# Designing a minibinder against an acetyltransferase

Target acetyltransferase: MLVMSDKQLPKHILTSIDSYIPFSIEFTDSRLADLYWRCGNGKTCLFELGLSNTGEVIHITLVSINNSNILKNSSNFEFTFPVKNFLPKFDVSDWNIMSEDYSSIFKDDFGCELQLVIGLDYLVLNFLNYEKSIFYFKNEELYFGLNSNKELSSILLTHITAEEIEILKRNF

Starting binder: GSFRFPGGVILPEEEIERLTRLVLFIARKFTKPPSPQEQLKEVSEETVKYTLSKRLENLGVKWEDIKDLLFERAREIVQ

Backbone model:
Amino acid sequence: MLVMSDKQLPKHILTSIDSYIPFSIEFTDSRLADLYWRCGNGKTCLFELGLSNTGEVIHITLVSINNSNILKNSSNFEFTFPVKNFLPKFDVSDWNIMSEDYSSIFKDDFGCELQLVIGLDYLVLNFLNYEKSIFYFKNEELYFGLNSNKELSSILLTHITAEEIEILKRNF
Amino acid sequence: GSFRFPGGVILPEEEIERLTRLVLFIARKFTKPPSPQEQLKEVSEETVKYTLSKRLENLGVKWEDIKDLLFERAREIVQ
Repeated sequence: MLVMSDKQLPKHILTSIDSYIPFSIEFTDSRLADLYWRCGNGKTCLFELGLSNTGEVIHITLVSINNSNILKNSSNFEFTFPVKNFLPKFDVSDWNIMSEDYSSIFKDDFGCELQLVIGLDYLVLNFLNYEKSIFYFKNEELYFGLNSNKELSSILLTHITAEEIEILKRNF
Repeated sequence: GSFRFPGGVILPEEEIERLTRLVLFIARKFTKPPSPQEQLKEVSEETVKYTLSKRLENLGVKWEDIKDLLFERAREIVQ
């Protein structure tokens, strides 16, 4: 699991929803990740978050998700919890980097159950095995849901076009 | 060009190229080996099948009818 250790000022993002990948998010500084956190089941459900050596978020990709873990919701999204305009930085002390071992840059949490909720103009990715999010860090249309232990427990993407929602419903 | 499949399904070359690139992407994301050649060898066929299943269903193509083509083309790309 990823635990927030610090915060940073918001950055401009580029979001992508297409017929290949449910969603991906990059920052406009186009930086390569140093570390990778992956969760899901490692076979048919995979979420990947790229990090810098200091725990900055570099990119976010929902690579694949089982259709049975997708819910469609006709309600509008409403925030009932605090929101602050920051990007989280995550604790990366659990990576034991070894220069001779390429796999050491990966941390896999394959006990994580993913749920994707597709709303009218938003989507939510929940990490179901974690305590629920109780506050959010917002960066443009992207929100990081954090629980009482400061664990990343959900991802919210808002202002999704009707065309993009249709792509999601048709292809996933 | 185009490719013909059972059931009268015809896919253009560009769709085959996109599916092939998606196989390589899946192999990279689901594995850890440093090279695309190793990633393609390591990835479970079942993982690729499942990840592509909805897209293949929408195209009207069965996995069993296209899998060998996609993996052969993916191998050609990574040599």

All structures and effects of replacements described here come from computational prediction, not measurement.

## 1. p.Tyr50Thr

In the binder's third helix, Tyr50 rests against target Thr44 and Asn66, hydrogen-bonding to the latter. Would you expect threonine to destabilise the complex?

Result: Yes, the complex is predicted to be less stable. Thr50 keeps Thr44 but loses Asn66, probably for lack of reach. A new hydrogen bond from binder Thr51 to target Ser64 does not compensate.

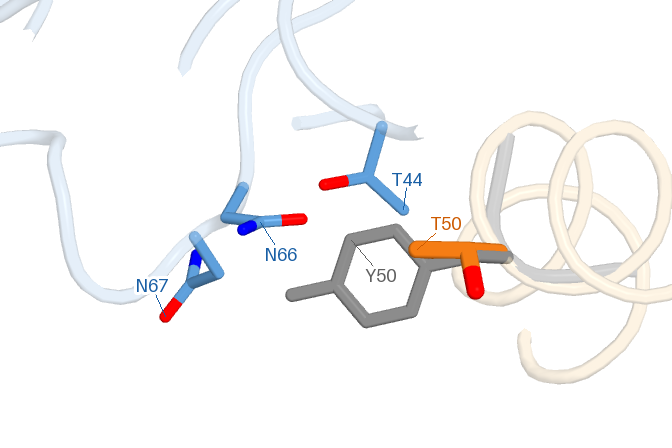
Binder p.Tyr50Thr near target Thr44 and Asn66, with the old side chain gray, the new one orange and target residues blue. In every panel, a dashed line is a polar contact in that particular model; the text follows the consensus of the predictions, so the two can differ.

## 2. p.Lys29Asp

Lys29, in the binder's first helix, forms a salt bridge with target Glu48, touches Val63 and makes a backbone hydrogen bond with Arg38. Does aspartate undermine what the parent sequence does well?

Result: Yes, severely, in the prediction. No reliable binding arrangement emerges. A short, negative side chain would likely turn attraction to Glu48 into repulsion.

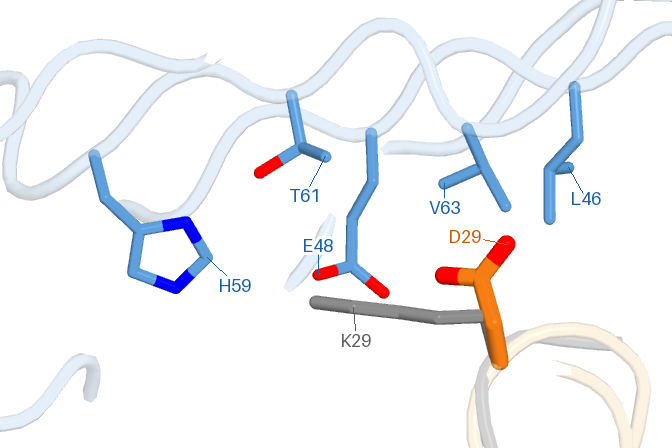
Binder p.Lys29Asp, overlaid on the parent's pose, near target Glu48 and Val63.

## 3. p.Thr47Trp

Binder Thr47, in the third helix, lies against target Lys43 and hydrogen-bonds to its backbone. Does tryptophan make this a weaker binder?

Result: Yes, predicted binding is far weaker. The binder cannot be placed with confidence, suggesting that a bulky indole cannot replace a small hydroxyl-bearing group so close to the target's loop.

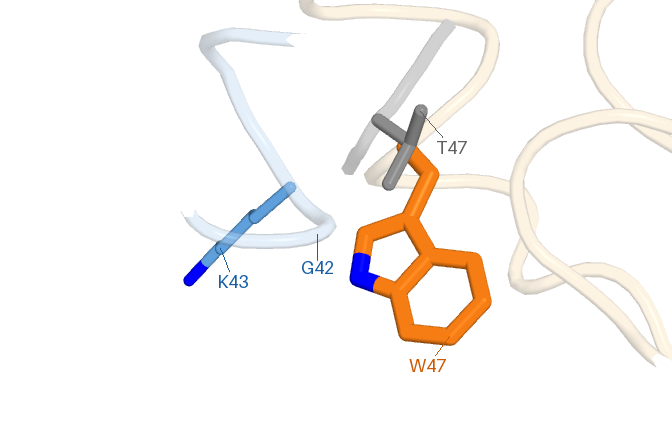
Binder p.Thr47Trp beside target Gly42 and Lys43.

## 4. p.Tyr50Gly

Binder Tyr50 still spans target Thr44 and Asn66. Would you expect glycine to destabilise the complex?

Result: Yes, the complex is likely destabilised. Gly50 only grazes Thr44, and binder Thr31 loses its backbone hydrogen bond with target Arg38. As with threonine, the ring's reach seems to be missed; glycine may also loosen the helix.

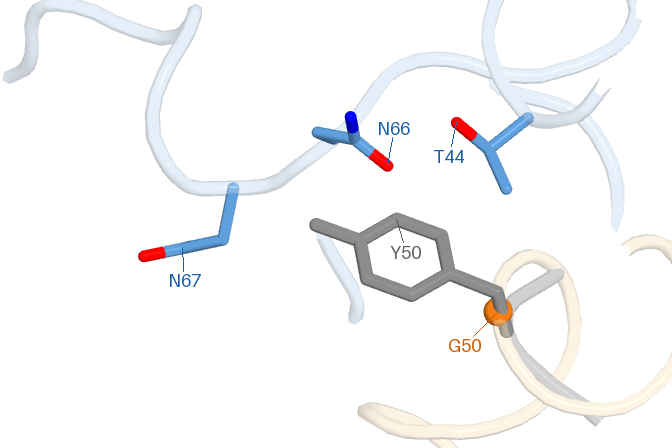
Binder p.Tyr50Gly near target Thr44 and Asn66.

## 5. p.Phe30Gln

Phe30, in the binder's first helix, nestles among target Gly42, Lys43, Leu46 and Ser64. Does glutamine undermine the parent's fit?

Result: Yes, the predicted fit is much worse, with no dependable placement. A flexible, polar amide probably cannot fill this site as a flat, hydrophobic ring does.

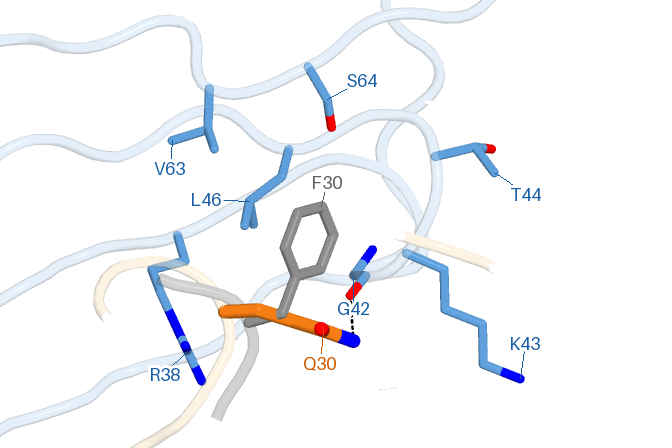
Binder p.Phe30Gln among target Gly42, Lys43, Leu46 and Ser64.

## 6. p.Asn58Val

Binder Asn58, in the third helix, hydrogen-bonds to the backbone of target Arg170. Does valine weaken binding?

Result: No, binding is predicted to be stronger, and this variant becomes the parent sequence. Val58 merely brushes target Arg170 and Asn171, while binder Arg55 loses its hydrogen bond to the backbone of target Ser19. The contacts do not explain the gain.

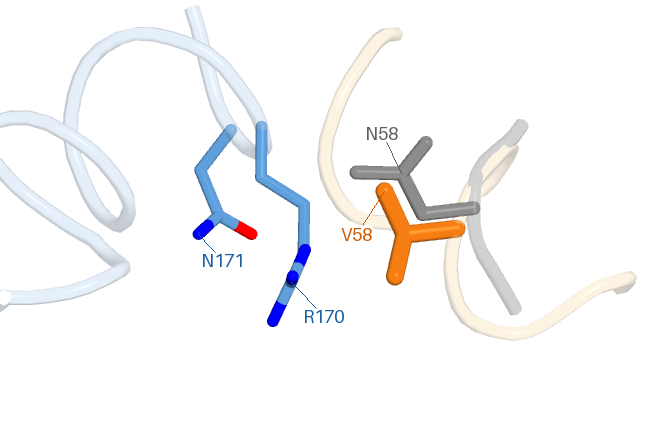
Binder p.Asn58Val beside target Arg170 and Asn171.

## 7. p.Leu22His

Leu22, in the binder's first helix, leans on target Tyr20. Would you expect histidine to destabilise the complex?

Result: No, the complex is predicted to be much more stable, and the replacement is carried forward. His22 keeps the contact and adds a hydrogen bond to Tyr20's backbone. Binder Leu19, Phe30 and Thr51 gain contacts with target Tyr20, Thr44 and Ser64, respectively. A compact, polar ring may suit this spot while helping its neighbours settle.

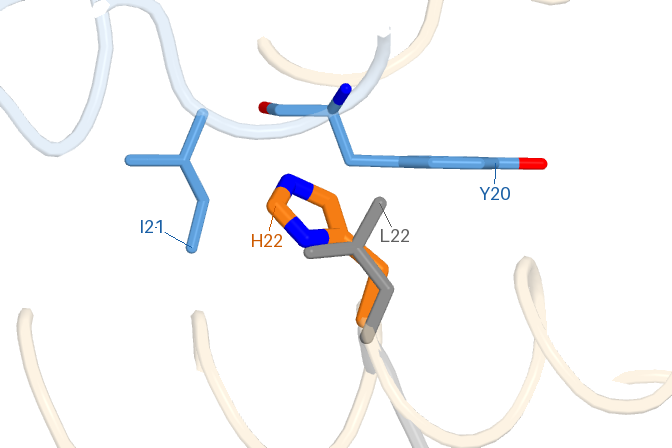
Binder p.Leu22His beside target Tyr20 and Ile21.

## 8. p.Lys54Gln

Binder Lys54, in the third helix, touches the target's terminal Phe172. Does glutamine undermine the parent's fit?

Result: No, it keeps pace in the prediction, and the parent stays. Gln54 touches target Asn171 and Phe172, and binder Phe30 reaches target Val63. The positive charge appears dispensable here.

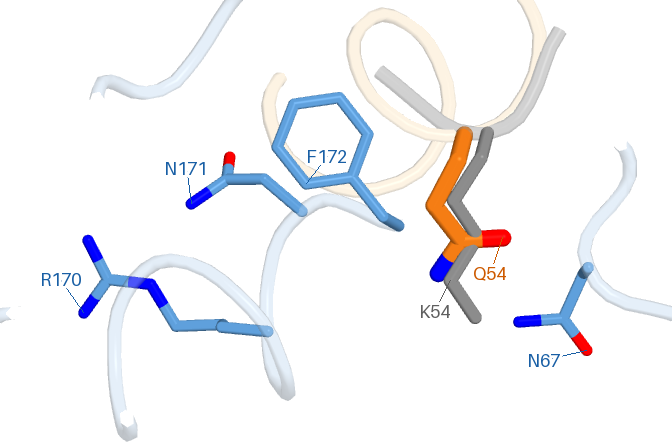
Binder p.Lys54Gln near target Asn171 and Phe172.

## 9. p.His22Lys

Binder His22 sits against target Tyr20 and hydrogen-bonds to its backbone. Does lysine make this a weaker binder?

Result: Yes, a much weaker one by prediction. Lys22 retains both interactions, although binder Leu52 loses touch with Tyr20. The contacts hardly explain so large a drop. The hydrogen bond alone seems insufficient; histidine's shape or mostly neutral state may matter.

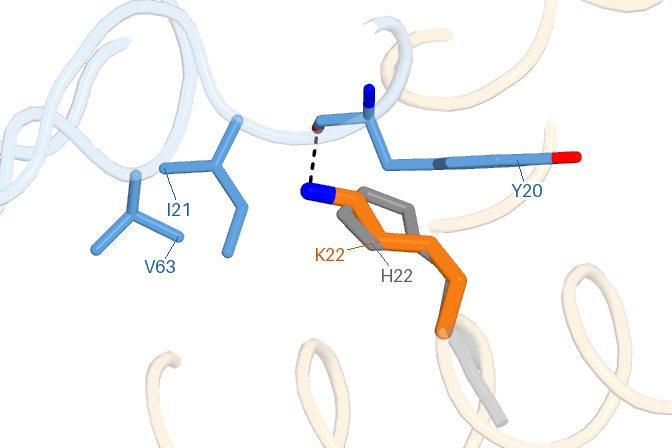
Binder p.His22Lys near target Tyr20 and Ile21.

## 10. p.Phe25Pro

Phe25, in the binder's first helix, covers target Ile21 and Val63. Would you expect proline to destabilise the complex?

Result: Yes, the predicted loss is large, and no trustworthy arrangement is found. Proline removes the aromatic surface and lacks the backbone NH used in helical hydrogen bonding, so both packing and helix may suffer.

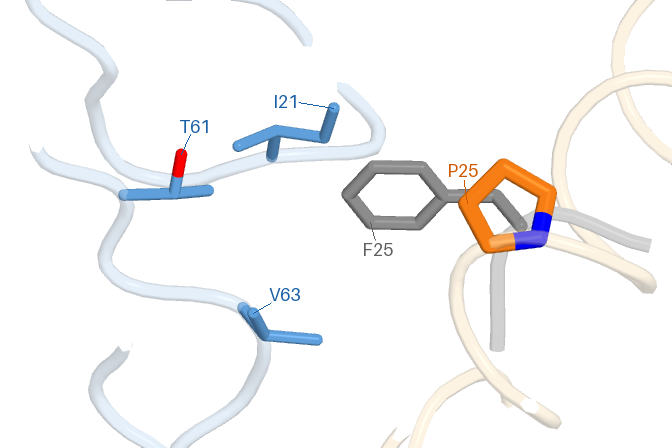
Binder p.Phe25Pro, overlaid on the parent's pose, near target Ile21 and Val63.

## 11. p.Leu52Ala

From the binder's third helix, Leu52 reaches target Tyr20. Does alanine undermine the parent's fit?

Result: Yes, the modelled fit is worse. Ala52 makes no lasting target contact, and binder Thr51 leaves target Ser64, despite a new salt bridge between binder Arg18 and target Asp18. A methyl group is probably too small to help enclose Tyr20.

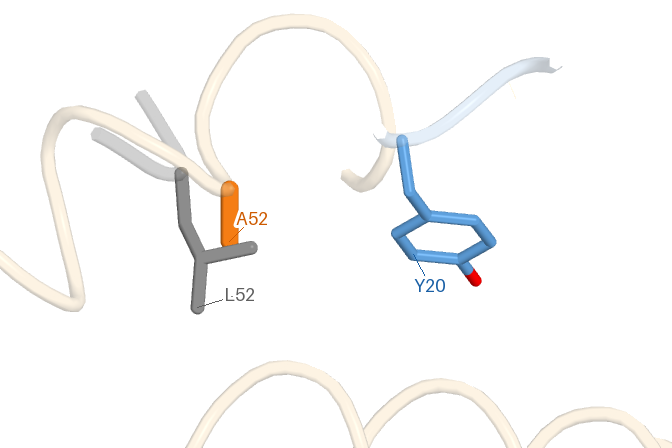
Binder p.Leu52Ala near target Tyr20.

## 12. p.Thr47Ile

Binder Thr47 still touches target Lys43 and hydrogen-bonds to its backbone. Does isoleucine weaken binding?

Result: Yes, predicted binding is weaker. Ile47 keeps the contact but cannot make the side-chain hydrogen bond. Binder Phe30, Thr31 and Thr51 also lose interactions with target Thr44, Arg38 and Ser64, respectively. Together with tryptophan, this suggests that small size and a hydroxyl help seat the binder.

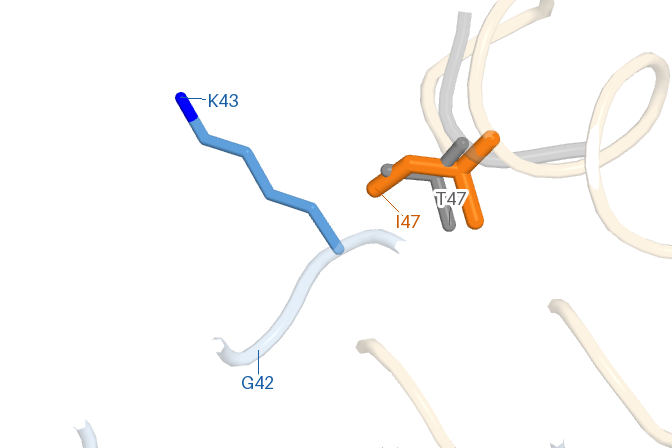
Binder p.Thr47Ile beside target Gly42 and Lys43.

## 13. p.Phe30Trp

Binder Phe30 now contacts target Gly42, Lys43, Thr44, Leu46 and Ser64. Would you expect tryptophan to destabilise the complex?

Result: Yes, the complex is likely destabilised. Trp30 gains target Cys45 but gives up Thr44 and Ser64. Binder His22 picks up target Ile21, while binder Phe25 and Thr47 lose target Val63 and Lys43, respectively. The larger ring apparently displaces its neighbours, so size seems to matter alongside hydrophobicity.

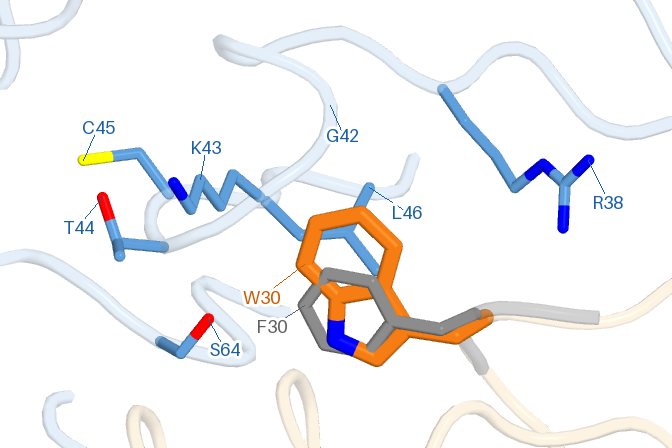
Binder p.Phe30Trp among target Gly42, Lys43, Cys45 and Leu46.

## 14. p.Leu19Ile

Leu19, in the binder's first helix, rests on target Tyr20. Does isoleucine undermine the parent's fit?

Result: No, the computed fit is about the same, and the parent is retained. Ile19 also touches Tyr20, suggesting that either branching pattern supplies enough hydrophobic surface.

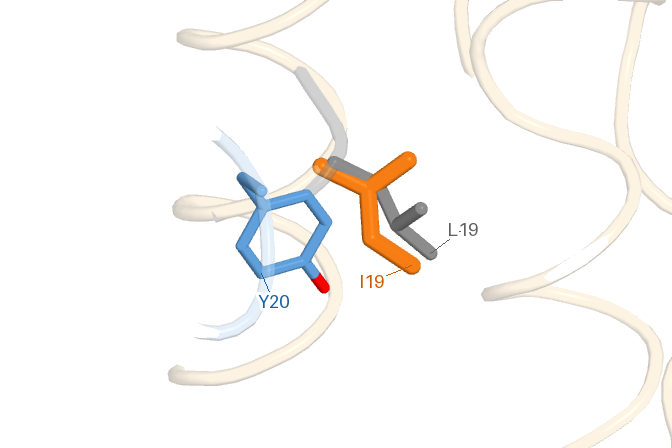
Binder p.Leu19Ile beside target Tyr20.

## 15. p.Pro33Glu

Pro33, in a binder loop, only skims target Tyr102. Does glutamate make this a weaker binder?

Result: No, it is predicted to be a stronger one, and the replacement is kept. Glu33 likewise has little contact with Tyr102, while binder Phe30 gains target Val63. The loop may settle differently without proline, but the contacts leave the cause uncertain.

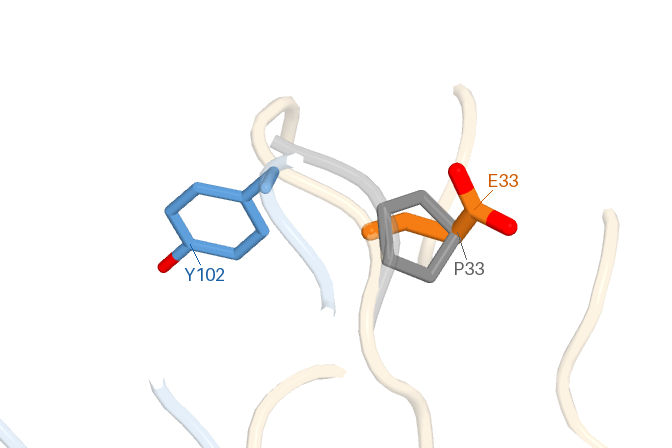
Binder p.Pro33Glu near target Tyr102.

## What this target wants from a binder

The best design carries p.Leu22His/p.Pro33Glu/p.Asn58Val and is predicted to bind far better than the starting binder, with a confidently modelled interface.

Final binder: GSFRFPGGVILPEEEIERLTRHVLFIARKFTKEPSPQEQLKEVSEETVKYTLSKRLEVLGVKWEDIKDLLFERAREIVQ

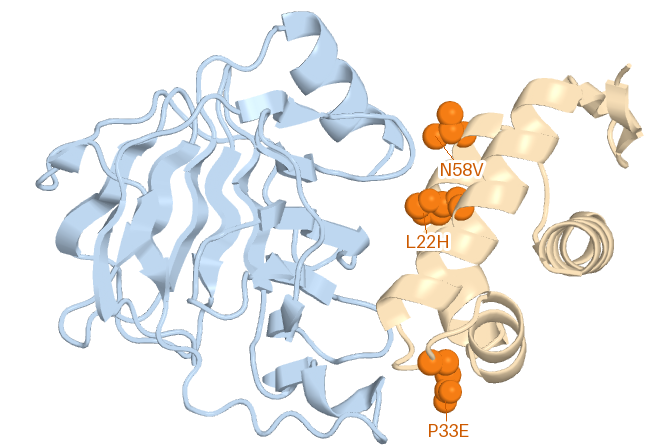
The final complex, with the target pale blue, the binder pale orange and side chains differing from the start shown as orange spheres.

Around target Tyr20, the predictions favor histidine at binder position 22, leucine or isoleucine at 19, and leucine at 52. Across the target's strands and adjoining loops, they favor phenylalanine at binder positions 25 and 30, positively charged Lys29 facing target Glu48, and a small hydrogen-bond donor, Thr47, against the backbone of target Lys43. Binder Tyr50 seems useful for its reach, since the final model keeps its contact with target Asn66 without the hydrogen bond.

At the edges, the predictions accept lysine or glutamine at binder position 54 and prefer Glu33 and Val58, for unclear reasons. Binder Lys32 forms a salt bridge with target Asp108, but its importance is untested.

Within the binder, the predictions argue against lysine at 22, proline at 25, negative charge at 29, a polar or oversized residue at 30, larger hydrophobic groups at 47, and small side chains at 50 or 52.